The target was a lipocalin-like protein from Gillisia. Its site ran from a greasy N-terminal helix across a patch of strands to the neighbouring loops, and the binder was a 93-residue minibinder with two helices.

Target sequence: MKKTLLILVILASFYSCTKDADDAAKTIDYTGEWELVKMTGSFAGSETTGSDMDWQETYLIKEDETFTKTRVRGDSTSTVSGTYTFTNDGLLDETAGVVIYIEFLHNSKNVLIGNCYSNRSTEYLYFNSKNEMKSTWEACDGPGLKYLNRK

Starting binder: GQLERLFAKLMFHLKMMRFLKRFQRRTRQQFRRLRQQIRQIPDRQERRQLMQQLRQQERQFRQQMRQLMQEARQFIRRVMQQIRQEIRRQLQQ

Every structure and outcome here was computed rather than measured, with each mutation's effect inferred from the predicted interface.

## Variant 1: F23R

We began in the binder's first helix with F23R, and computed binding went up. Phe23 had rested against the target's Ser13 and Phe14, whereas arginine formed a salt bridge with target Glu103. That charge pairing may have helped, although the pose also shifted, moving binder Phe19 from target Cys17 to Thr87. This variant became the parent, the design on which further mutations were made.

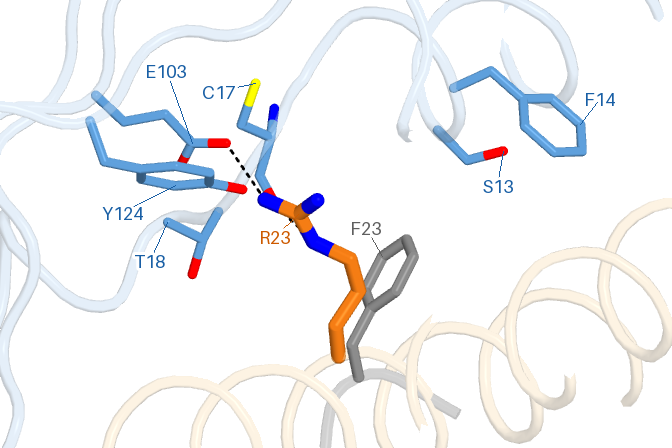
F23R beside target Ser13, Phe14 and Glu103, with the old side chain gray, the new one orange and target residues blue. Each close-up shows one of several predicted models, with close polar atoms joined by dashes; the text follows the consensus of the predictions, so the two can differ.

## Variant 2: F75V

For F75V, in the second helix, the predicted effect was strongly negative. Phenylalanine had covered the target's Cys116, Tyr117 and Cys140, while valine only grazed the first two. It was probably too short to fill that space, and the parent stayed.

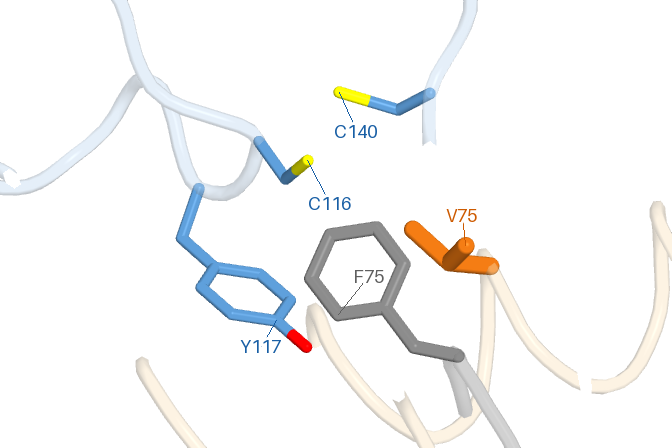
F75V with target Cys116, Tyr117 and Cys140.

## Variant 3: K15R+Q30K+E71R+A72P

Computed binding fell sharply with K15R+Q30K+E71R+A72P, and the binder could not be placed reliably. In the parent, Lys15 had paired with target Asp93, Gln30 had brushed Ser13, Glu71 had hydrogen-bonded to Ser118, and Ala72 had sat against Tyr117. Reversing the charge at 71 or putting a helix-breaking proline at 72 could explain the loss, but neither was tested alone.

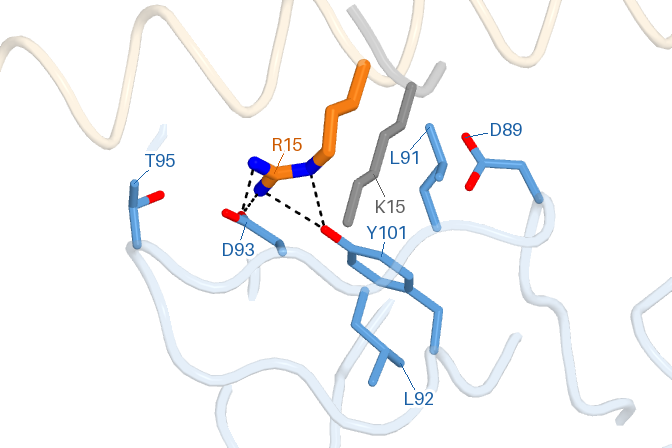
K15R near target Leu91, Asp93 and Tyr101.

## Variant 4: L34M

L34M left computed binding essentially unchanged. Late in the first helix, leucine had skimmed the target's Val9 and Ile10, and methionine settled against Ile10. One greasy side chain apparently served as well as the other, and leucine was kept.

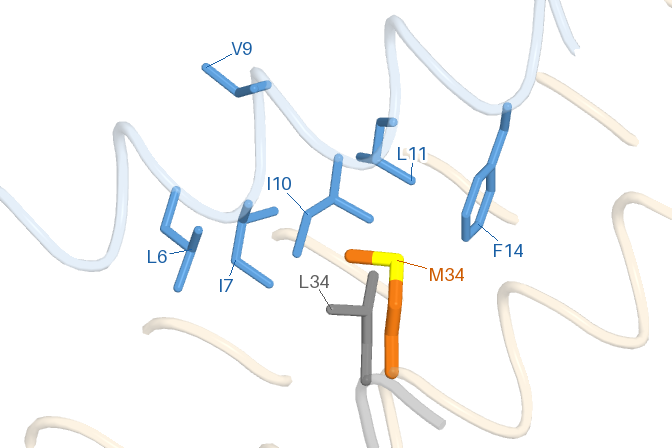
L34M alongside target Val9 and Ile10.

## Variant 5: L34I

The predicted effect of L34I was also neutral. Isoleucine lay against the target's Leu6, Val9 and Ile10, a fuller contact than leucine had made. Extra packing on this helix brought no evident reward, so the parent stood.

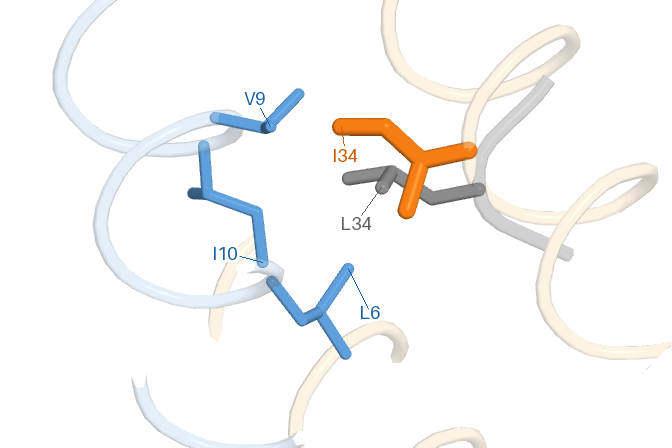
L34I with target Leu6, Val9 and Ile10.

## Variant 6: H13F+R23I+R26I+Q67L

With H13F+R23I+R26I+Q67L, computed binding went far down, and no dependable pose emerged. All four original side chains had made polar contacts with the target: His13 with Tyr117 and the Ala139 backbone, Arg23 with Glu103, Arg26 with Asp20, and Gln67 with Ser118. Hydrophobic side chains cannot supply those hydrogen bonds and salt bridges, which likely mattered, though the blame could not be divided.

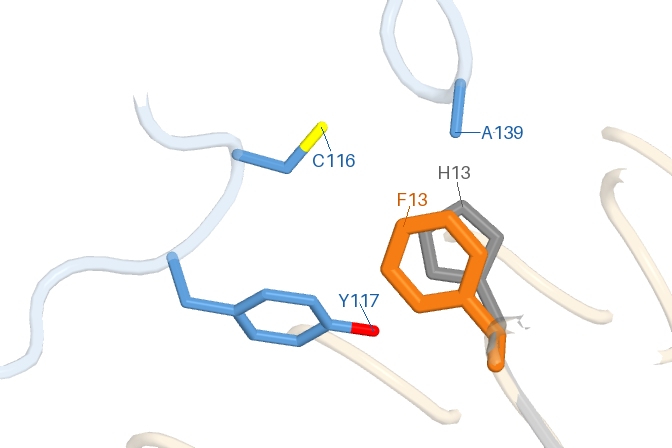
H13F, laid onto the parent's pose, with target Cys116, Tyr117 and Ala139.

## Variant 7: F19Y

F19Y made no real difference to computed binding. Phenylalanine, midway along the first helix, had touched the target's Thr87 and Tyr124. Tyrosine instead met Leu91 and hydrogen-bonded to Glu103, while binder Arg23 lost its salt bridge to that same glutamate. Gain and loss may have cancelled, and the mutation was left behind.

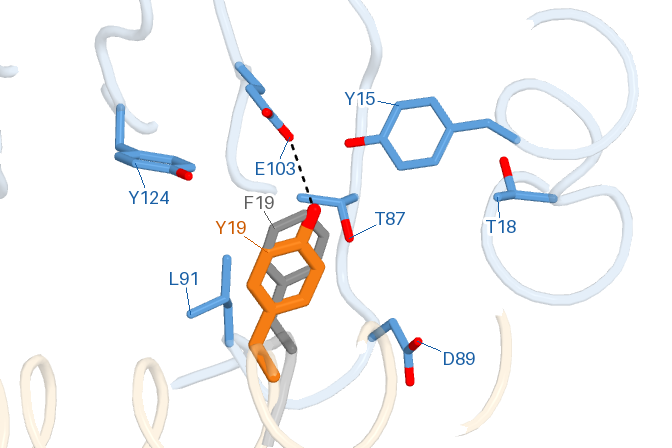
F19Y among target Thr87, Leu91, Glu103 and Tyr124.

## Variant 8: F19H

At the same position, F19H had a positive predicted effect. Histidine made only glancing contact with the target's Thr87, Asp89, Glu103 and Tyr124, so its contacts did not explain the gain. The pose shifted again, and this variant became the parent.

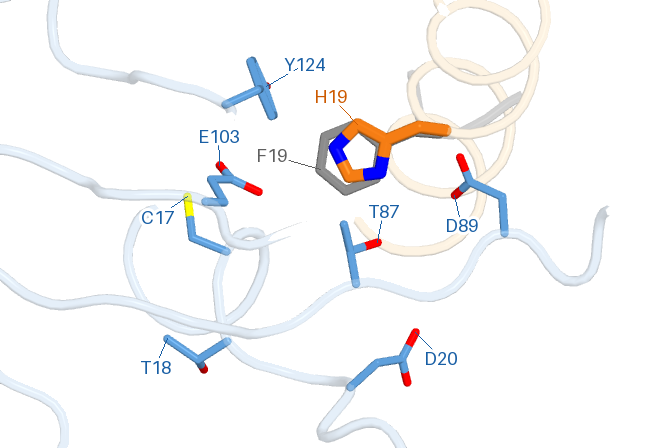
F19H among target Thr87, Asp89, Glu103 and Tyr124.

## Variant 9: K15R+R28M+L68V+F75W

Next came K15R+R28M+L68V+F75W, and computed binding rose. Arg15 kept lysine's salt bridge to target Asp93 and added a hydrogen bond to the Leu91 backbone. Binder position 28 had no lasting contact before or after. Val68 stayed on target Tyr117, trading Asn119 for Arg120.

Trp75, like phenylalanine, covered the target's Tyr117 and Cys140, but it also reached Asp141 and hydrogen-bonded to the Cys116 backbone. A broad ring with a hydrogen-bond donor plausibly suited those loops. Still, the pose moved and no mutation was isolated. All four passed into the new parent.

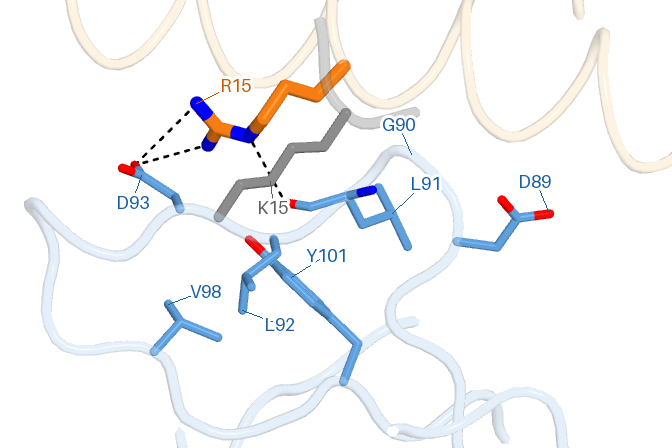
K15R beside target Leu91, Asp93 and Tyr101.

## Variant 10: A72V

Computed binding held steady with A72V. Both alanine and valine leaned from the second helix onto target Tyr117, suggesting room for a little more bulk but no need for it. Alanine stayed.

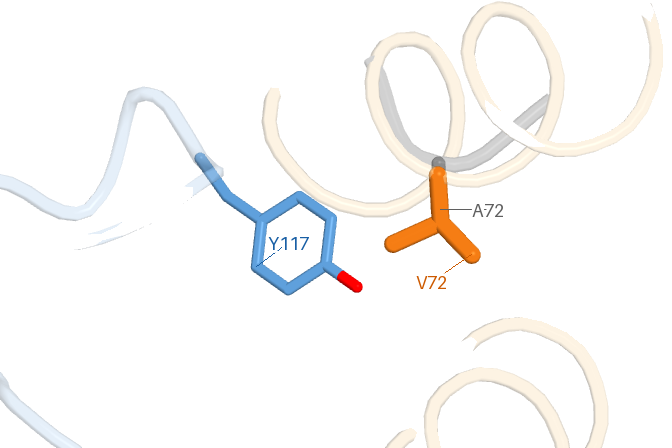
A72V next to target Tyr117.

## Variant 11: T27V

T27V, in the first helix, was predicted to be neutral too. Valine has much the same shape as threonine, with a methyl replacing the hydroxyl, and both rested on target Phe14. The hydroxyl seemed unimportant there, and the parent was retained.

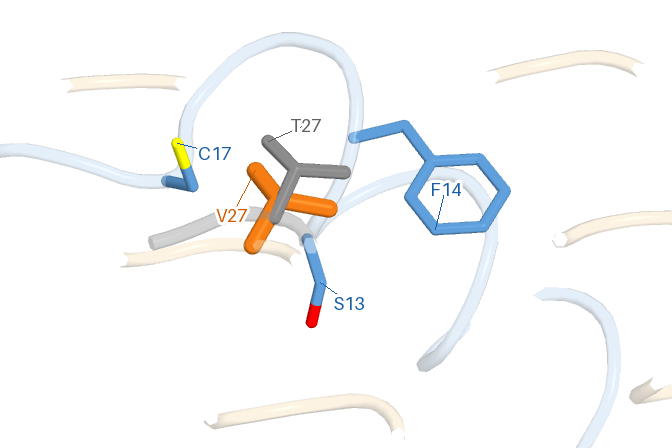
T27V near target Ser13, Phe14 and Cys17.

## Variant 12: F12T+R23F+L34M+F61I

The combination F12T+R23F+L34M+F61I had a large negative predicted effect. Restoring Phe23 removed the salt bridge to target Glu103 and hydrogen bonds to Tyr124 and the Tyr15 backbone. Binder Thr12 still touched target Thr136 and Ala139, though with a smaller side chain, while binder Met34 and Ile61 lay along the target's N-terminal helix.

Elsewhere, binder Met16 lost target Leu91, and binder Arg18 slid from Gly90 to Leu91. Losing Arg23 was a reasonable suspect, given variant 1, but the other mutations could have contributed.

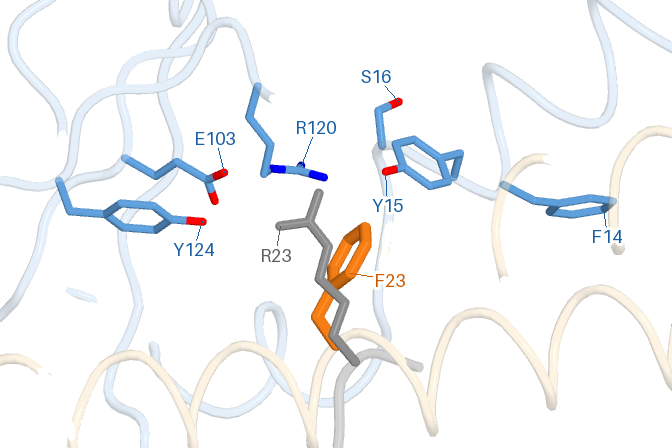
R23F with target Tyr15, Glu103, Arg120 and Tyr124.

## Variant 13: Q57E

After Q57E, computed binding was about the same. Glutamine in the second helix had lain against target Leu11, and glutamate scarcely reached it. The new charge found no partner, the looser contact seemed to cost little, and the parent stayed.

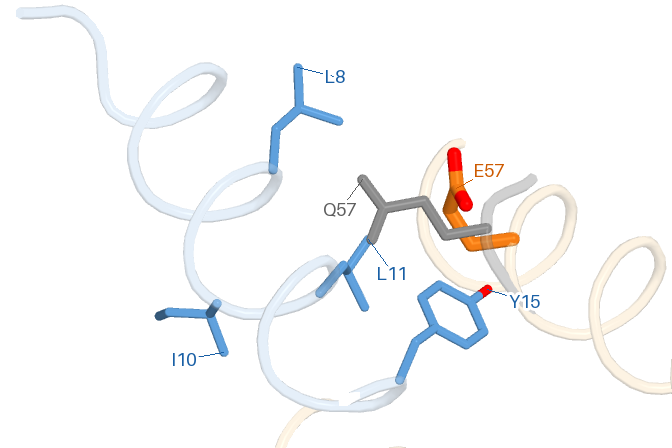
Q57E near target Leu8, Leu11 and Tyr15.

## Variant 14: H13F+L20M+L34K+V68L

H13F+L20M+L34K+V68L sent computed binding steeply down, leaving the binder's placement uncertain. Phe13 could not reproduce histidine's hydrogen bonds to target Tyr117 and Ala139, and Lys34 put a charge where leucine had met target Leu6 and Ile10. The other mutations were chemically milder, at positions facing target Tyr124 and Tyr117. Both variants containing H13F fared badly, which suggested, without proving, that this histidine mattered.

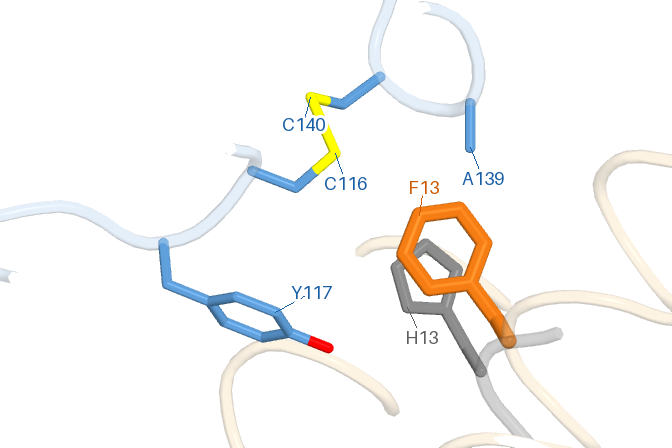
H13F with target Cys116, Tyr117, Ala139 and Cys140.

## Variant 15: R18Q+H19R+R33Q+A72V

The predicted effect of R18Q+H19R+R33Q+A72V was negative. Gln18 touched target Leu91 but lacked arginine's hydrogen bond to the Gly90 backbone. Arg19 gave up histidine's packing on target Thr87, Gly90 and Leu91 and formed a salt bridge with Asp89, while binder Arg22 lost its own bridge to that aspartate.

Binder position 33 made no stable contact, and A72V alone had been neutral. The trouble therefore probably lay at 18 or 19, where the new salt bridge had merely replaced an old one. The parent was kept.

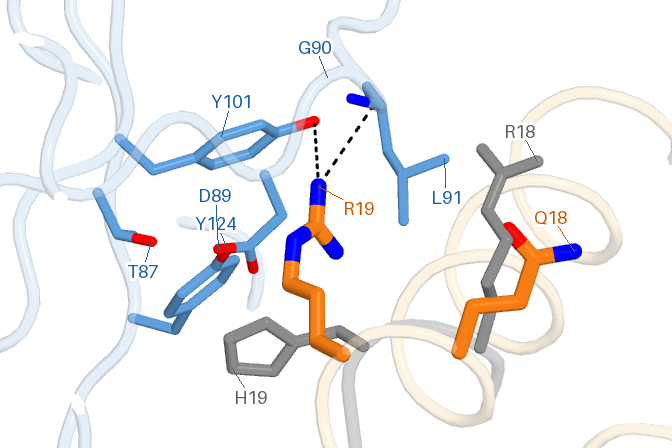
H19R and R18Q beside target Asp89, Gly90, Leu91 and Tyr124.

## Variant 16: K9H+P42Q+Q64D+Q82R

With K9H+P42Q+Q64D+Q82R, computed binding went up. His9 surrendered lysine's salt bridge to target Asp141 and nestled against Glu138 and Ala139. From the second helix, Arg82 now paired with that aspartate, where glutamine had made no steady contact. Binder Asp64 brushed target Asn119, position 42 in the binder's loop remained uninvolved, and binder Arg15 lost its hydrogen bond to target Leu91. Handing Asp141 to a new partner may have helped, but the four mutations were tested, and kept, together.

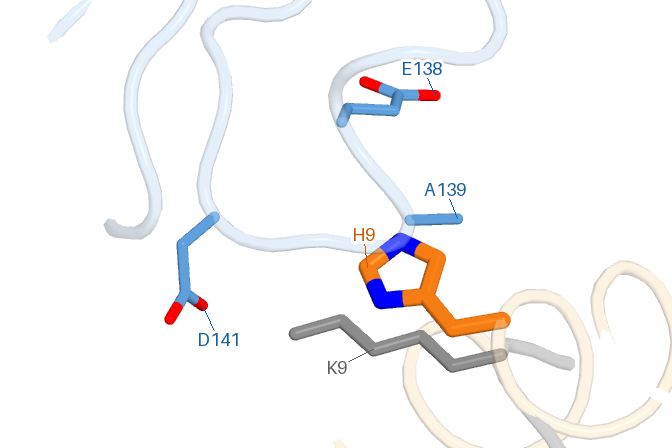
K9H with target Glu138, Ala139 and Asp141.

## The resulting design

Variant 16 was the best overall, with a confidently modelled interface and computed binding far above the start. It carried K9H+K15R+F19H+F23R+R28M+P42Q+Q64D+L68V+F75W+Q82R.

Final binder: GQLERLFAHLMFHLRMMRHLKRRQRRTMQQFRRLRQQIRQIQDRQERRQLMQQLRQQERQFRQDMRQVMQEARQWIRRVMQRIRQEIRRQLQQ

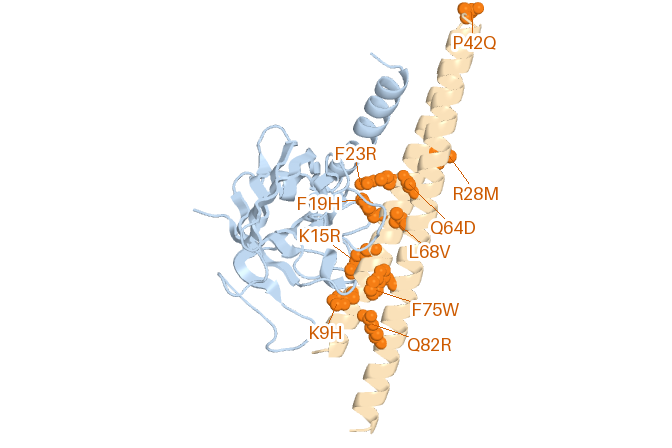
The whole final complex, with the target pale blue, the binder pale orange and side chains that differ from the start as orange spheres.

So what did this target want? Around its Tyr117 and Cys140, the predictions favored a large aromatic at binder position 75 and, less certainly, a hydrogen-bonding histidine at 13. Binder Met16, Val68, Glu71 and a small residue at 72 completed the surround of that tyrosine.

Along the first helix, they favored histidine at 19 and arginine at 23, facing the target's Asp89 and Glu103. The best design also held target Gly90, Asp89 and Asp141 with arginines at 18, 22 and 82, respectively. Against the target's greasy helix, conservative mutations at 27, 34 and 57 changed little.

The predictions argued against shrinking position 75. On the weaker evidence of combined mutations, they also disfavored proline at 72, charge reversal at 71, lysine at 34, and replacing the binder's polar anchors with hydrophobic side chains.